# Fitting a nanobody to a greasy helix with a charged edge

How do you cover a greasy patch of protein while satisfying the charges at its edge? Nonpolar side chains gain from leaving water, but charged ones need a partner in exchange. That is the problem posed by our target, a surface-adhesin protein E-like domain-containing protein from a Betaproteobacteria bacterium. Every structure and outcome here comes from computer prediction, with no assay behind it.

Here is the target: MKHLMTTILCAFTAHAWAAWDVLTISADKQVVIYAETATLRREGDFVFTWVIYNRSTAAPDGSLSSKALNQYDCNQYQARSWEQSFFDAPMATGNRLPGRGRNVCEASDSLETGTQARCESPWLPVKRGTTGEDLLRALCVF

And here is our starting nanobody: QVQLVESGGGLVQAGGSLRLSCAASGSIFGAAKLGWYRQAPGKQRELVAAILFQRIIKYADSVKGRFTLSRDNAKNTVYLQMNSLKPEDTAVYYCNVLLGGEYWGQGTQVTVSS

Computed backbone of the complex, before any changes:
């Protein structure tokens, strides 16, 4: 029974990472924003999803991408990141740049539970009339 | 500025079918949301079906398996095929596009008689 078991295990390679969806492109076209919508979770007025910010040219710190767990507030039209990591290659590949994390939540395995008490990221308003508002409104359909 | 014109509504007997069309005045490529909402008398407007982020199709639980959402980008048109219609599907159906702002059609009446 040589390869049937390995094909089952290779379902891990078919994991949701191949299903990154383009959410939007920044106005200057320098950043494409992706989400792993298969992992998207709705909790009351909040939507949680993993997001990749993918740059066409490296940022000053050498990063070509970042990955964040974002929380969107569908009622107040605001968003925050629970954690964010930066990478020197596209699509959160290559080397993770050390020391770039912004959120205490990044160090907590309890992120799967969604507890906000362990996250210090500030809420940032989603500006009305922008592609950011479109993004939020579409996410909030889930 | 996108203008949306719905067509295909009408009166149909229970178990029947209708196909709604929504023609957009310009390109709908890249829209964050394309779809249909409905509002029955005395009720809040509710999602029926939407294409999200150009790929993900979400249906209301009450219409899954009976309604099919599709699009034709060359014609800038969104379609809703409604099969096995029930009296509770009676509503005004609104086309909705989210592309640099939210746009709504004027609505088309669907009435399902028993």

Numbering runs sequentially along each chain and follows no antibody scheme. The binder's CDR2 loop covers the nonpolar patch around the target's Ala138, Val141 and Phe142, while CDR3 meets the charged Asp134 and Arg137 on the same helix. Each mutant is built on the best design so far, which we call the template.

## G100H

We begin in CDR3, where the backbone of Gly100 hydrogen-bonds to the target's Asp134. Given histidine here, predicted binding drops, and we keep the template.

His100 retains that bond, adds hydrogen bonds to the backbone of the target's Ile25 and Ser26, and rests against Ser26 and Ala27. Other contacts appear too, but the binder's Phe53 loses touch with the target's Leu135. Perhaps the added contacts cannot repay disturbed hydrophobic packing.

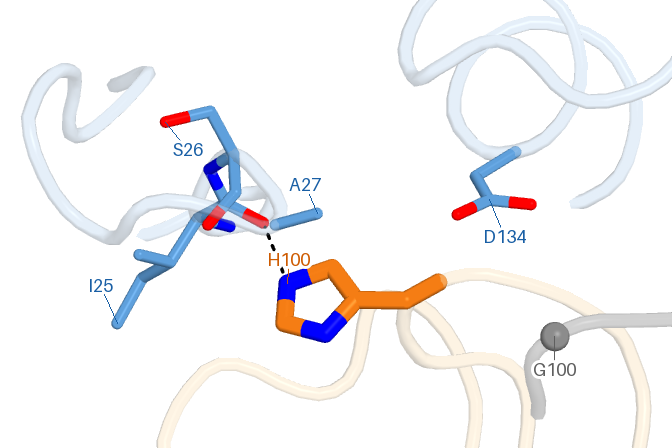
G100H beside the target's Ile25, Ser26, Ala27 and Asp134, with the old side chain gray, the new one orange and target residues blue. In every panel, a dashed line is a polar contact in that particular model; the text goes by what most predictions agree on, which may be fewer bonds.

## A32G and L99T

Ala32, in CDR1, sits against the target's Asp134, which Leu99 in CDR3 only grazes. Under these swaps, modelled binding is far worse.

No reliable arrangement of the complex emerges, so we have no new contacts to read. Glycine may loosen CDR1, but either swap could be responsible.

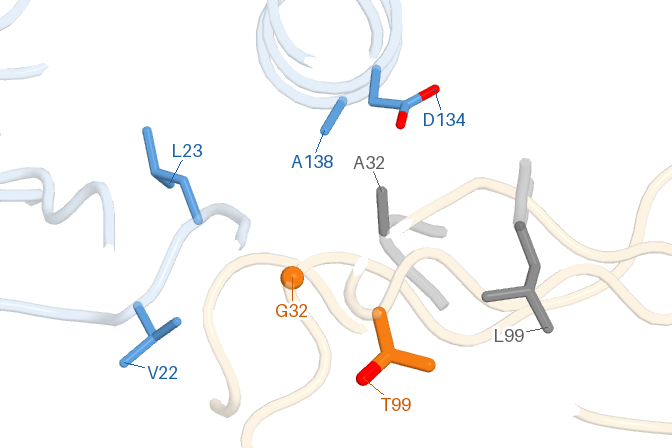
A32G and L99T with the target's Val22, Leu23, Asp134 and Ala138.

## L52P

Leu52, in CDR2, lies against the target's Ala138, Val141 and Phe142. Proline, placed here in the template, is predicted to be strongly unfavorable to binding.

The mutant finds no convincing position on the target. Proline restricts the backbone and lacks an amide hydrogen, so it probably distorts the loop while also shortening its reach.

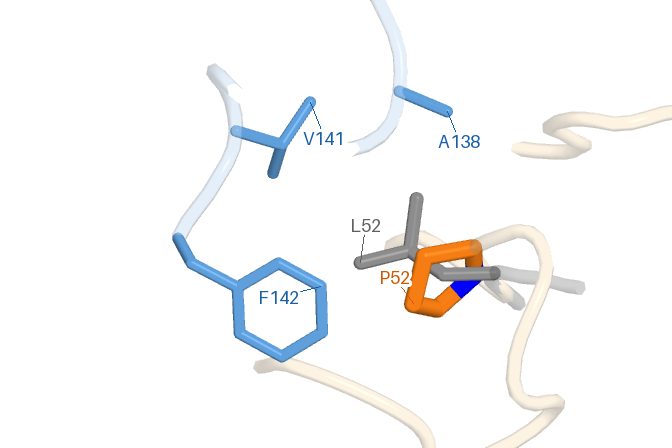
L52P laid onto the template's pose, beside the target's Ala138, Val141 and Phe142.

## L98I

Leu98, in CDR3, touches the target's Asp134, Arg137 and Ala138. Swapping it for its isomer is expected to leave the binder better able to bind, and this mutant becomes the template.

Ile98 keeps Asp134 and Arg137 but gives up Ala138, while the binder's Lys33 now meets the target's Val141. Moving the branch point toward the backbone may let neighboring residues settle differently.

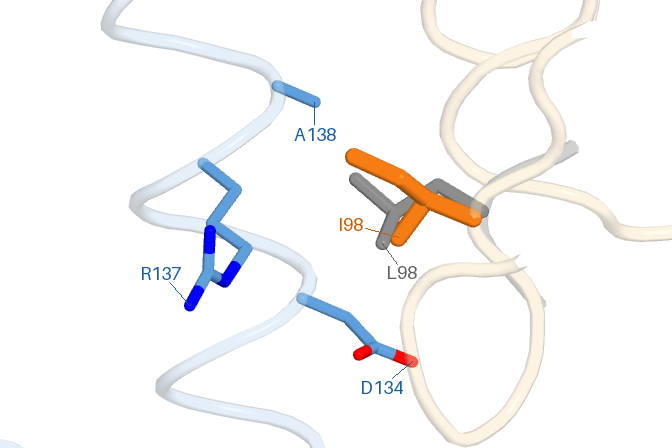
L98I with the target's Asp134, Arg137 and Ala138.

## L52F and L99E

Now Leu52, over the target's Ala138, Val141 and Phe142, becomes aromatic, and Leu99, at the fringe of Asp134, becomes acidic. Computed affinity increases, and we carry both swaps forward.

Phe52 has the same partners as leucine, and Glu99 stays peripheral. The binder's Ile98 picks up Ala138, while its Lys58 loses Val141. A broad ring plausibly covers the nonpolar patch more fully, though we cannot separate its effect from the glutamate's.

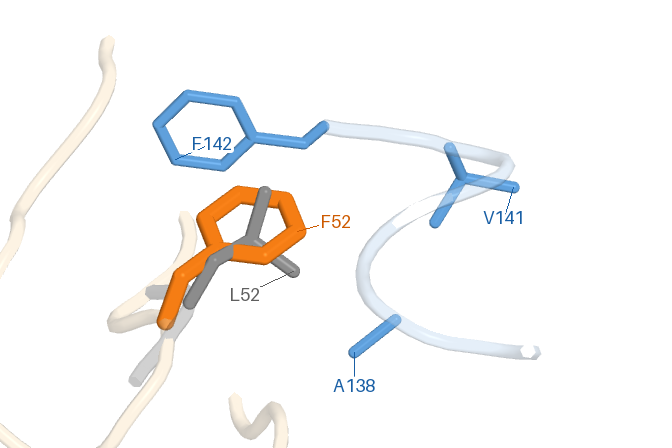
L52F with the target's Ala138, Val141 and Phe142.

## R55S and I98L

Arg55, in CDR2, starts out salt-bridged to the target's Asp21, but in this template it only brushes Trp20 and Asp21. Ile98 contacts the target's Asp134, Arg137 and Ala138. The predicted verdict on the two swaps is beneficial, so both enter the template.

Ser55 makes no lasting contact, and the restored Leu98 keeps isoleucine's partners, so the contacts do not explain the gain. Notice that an earlier successful swap is undone here: its value may depend on its neighbors, or serine may outweigh its loss.

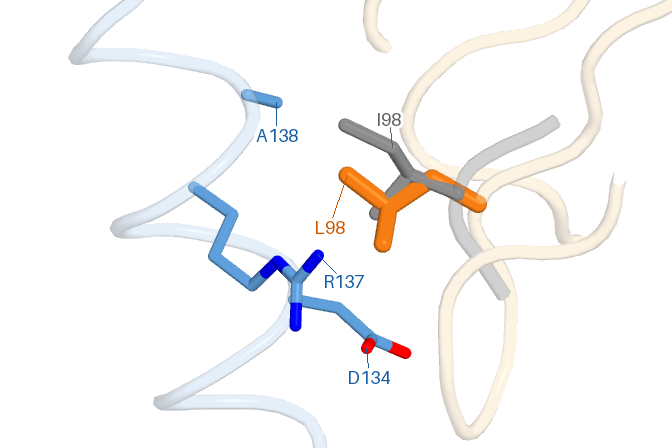
I98L with the target's Asp134, Arg137 and Ala138.

## F52Y and F53W

Phe52 covers the target's Ala138, Val141 and Phe142, while its CDR2 neighbor Phe53 nestles among Leu23, Leu135, Ala138, Leu139 and Phe142. Given tyrosine and tryptophan, predicted binding drops sharply, and the template stands.

The model cannot place this mutant with confidence. Both swaps add bulk and a polar group, which a snug, greasy site may not accommodate.

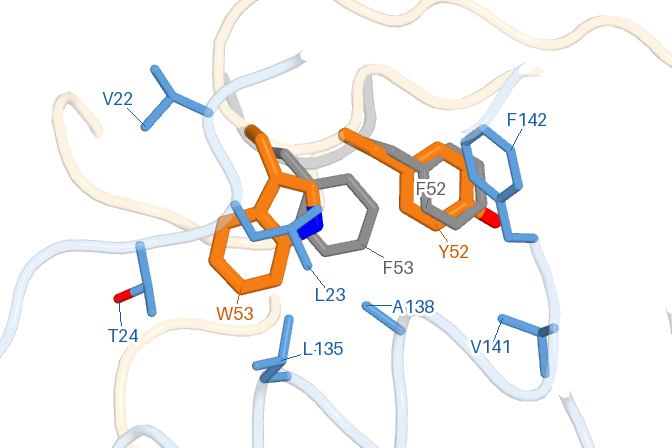
F52Y and F53W laid onto the template's pose, near the target's Leu23, Leu135, Ala138, Val141 and Phe142.

## F52I and L98V

Here Phe52 on the nonpolar patch and Leu98, against the target's Asp134, Arg137 and Ala138, both become smaller and beta-branched. Under these swaps, computed binding is much worse.

The docking is uncertain. Since leucine serves at 52 and isoleucine at 98, neither losing a ring nor beta-branching at 98 is a sufficient explanation; reach and exact shape may matter.

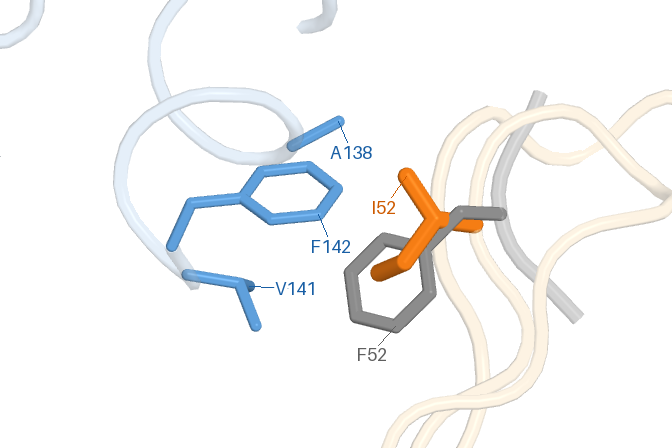
F52I with the target's Ala138, Val141 and Phe142.

## K58G

Lys58, in CDR2, now leans on the target's Phe142. Glycine in its place appears, in the prediction, highly unfavorable to binding.

There is no trustworthy complex to inspect, but this swap stands alone. Lysine's hydrocarbon stem may help cover Phe142, or glycine may make this stretch of backbone too flexible.

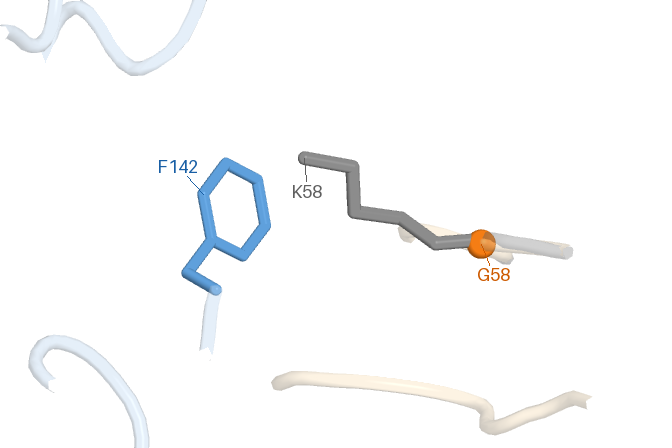
K58G laid onto the template's pose, beside the target's Phe142.

## E99T and E102H

Glu99 scarcely reaches the target's Asp134, whereas Glu102, also in CDR3, forms a salt bridge with Arg137. Replacing both is expected to leave the binder far less able to bind.

Its placement becomes unreliable. Losing arginine's charge partner is the natural suspect, although Thr99 also features in an earlier losing pair.

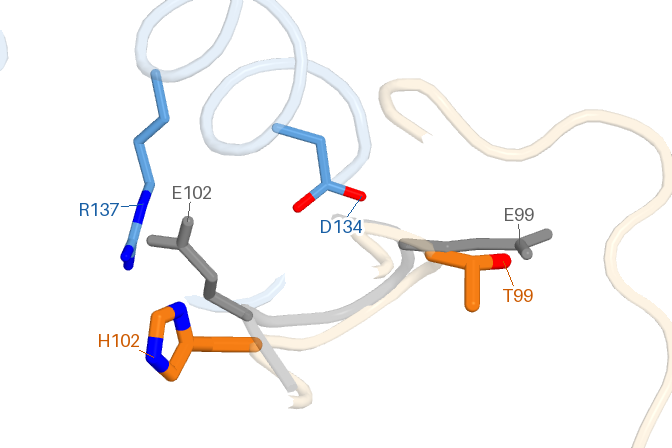
E99T and E102H laid onto the template's pose, with the target's Asp134 and Arg137.

## F52Y and E102D

This mutant adds a hydroxyl to Phe52 on the nonpolar patch and shortens Glu102, the partner of the target's Arg137. Predicted affinity decreases steeply.

No dependable structure results, conservative as both swaps look. Aspartate may fall short of the arginine, or the hydroxyl may be buried without a partner.

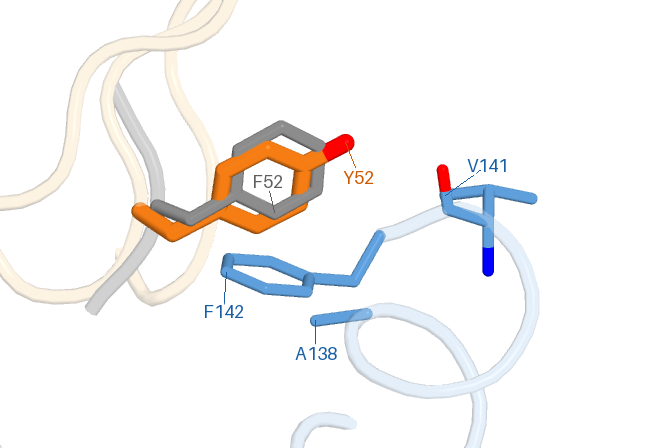
F52Y laid onto the template's pose, with the target's Ala138, Val141 and Phe142.

## A32L and F53L

Ala32, against the target's Asp134, grows, while Phe53, between the target's Leu23 and the helix, shrinks. The computed verdict is severely detrimental.

Without a credible complex, we can only infer that leucine crowds the first site or underfills the second.

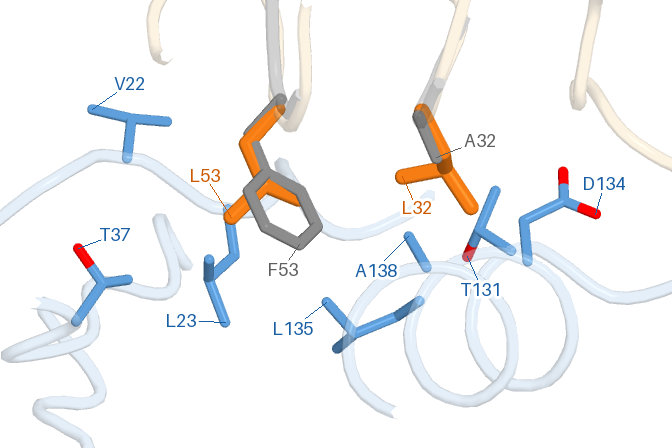
A32L and F53L laid onto the template's pose, near the target's Leu23, Asp134, Leu135 and Ala138.

## F53I and G101N

Next, Phe53 in its hydrophobic cluster changes together with CDR3's Gly101, whose backbone hydrogen-bonds to the target's Asp134. Given these swaps, modelled binding falls a long way.

The binder's position is left unresolved. Isoleucine may not fill the ring's space, and asparagine may strain a turn suited to glycine.

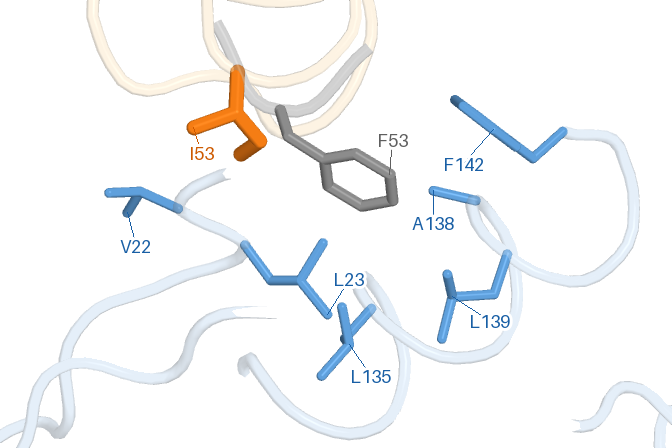
F53I laid onto the template's pose, among the target's Leu23, Leu135, Ala138, Leu139 and Phe142.

## G101Y and E102W

Gly101 and Glu102 hold the target's Asp134 and Arg137, respectively. With large aromatics at both positions, predicted binding is far worse.

No clear binding mode appears. Tryptophan cannot supply the salt bridge, and the extra bulk probably reshapes CDR3.

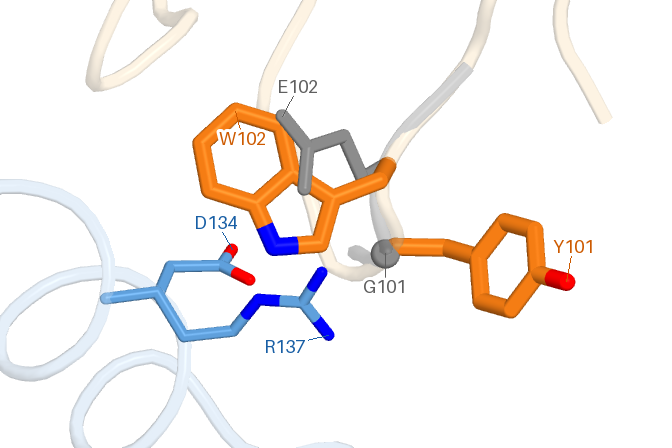
G101Y and E102W laid onto the template's pose, with the target's Asp134 and Arg137.

## G100A and G101S

What about small side chains on the glycines whose backbones bond to the target's Asp134? Placed in the template, alanine and serine are computed to be very unfavorable to binding, and neither is kept.

The model offers no firm placement. Backbone bonds do not require glycine, as His100 shows, but this turn may favor angles that glycine adopts most easily.

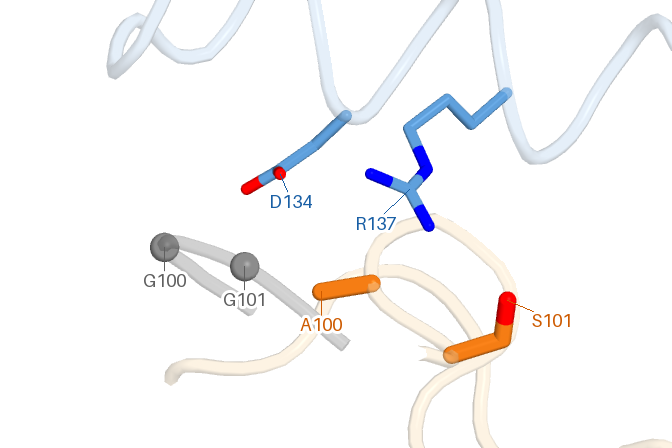
G100A and G101S laid onto the template's pose, with the target's Asp134 and Arg137.

## What this target wants

The best design comes from the R55S and I98L mutant. It differs from the start by L52F, R55S and L99E, and is predicted to bind far better, with a confidently modelled interface.

Its sequence is: QVQLVESGGGLVQAGGSLRLSCAASGSIFGAAKLGWYRQAPGKQRELVAAIFFQSIIKYADSVKGRFTLSRDNAKNTVYLQMNSLKPEDTAVYYCNVLEGGEYWGQGTQVTVSS

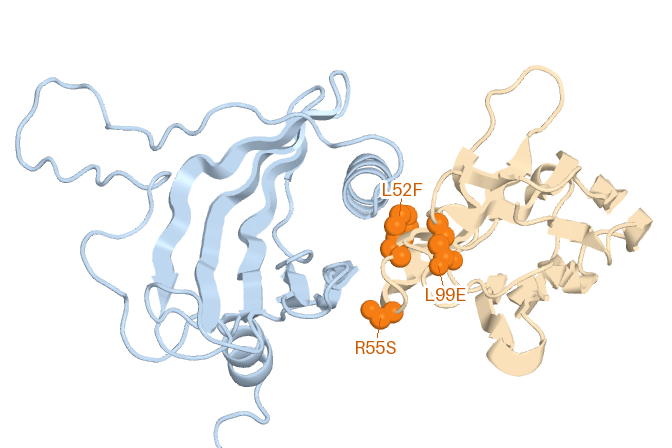
The whole final complex, with the target pale blue, the binder pale orange and the side chains changed by L52F, R55S and L99E as orange spheres.

For the greasy patch, the predictions favor phenylalanines at binder positions 52 and 53, flanked by Ile56 and Lys58 on the target's Phe142 and by Lys33 on its Val141. For the charged edge, they favor a small Ala32 and the backbones of Gly100 and Gly101 against the target's Asp134, with Glu102 pairing with Arg137. Leucine or isoleucine at binder position 98 lies between the two regions, while positions 55 and 99 make little contact and accept serine and glutamate.

The clearest things to avoid are proline at 52, glycine at 58 and, less severely, histidine at 100, each tested alone. Paired swaps also caution against resizing Ala32 or the rings, replacing the CDR3 glycines and altering Glu102, although there the blame cannot be assigned to one residue. Overall, the predictions favor closely fitted nonpolar cover for the patch and well-placed polar partners for its charges.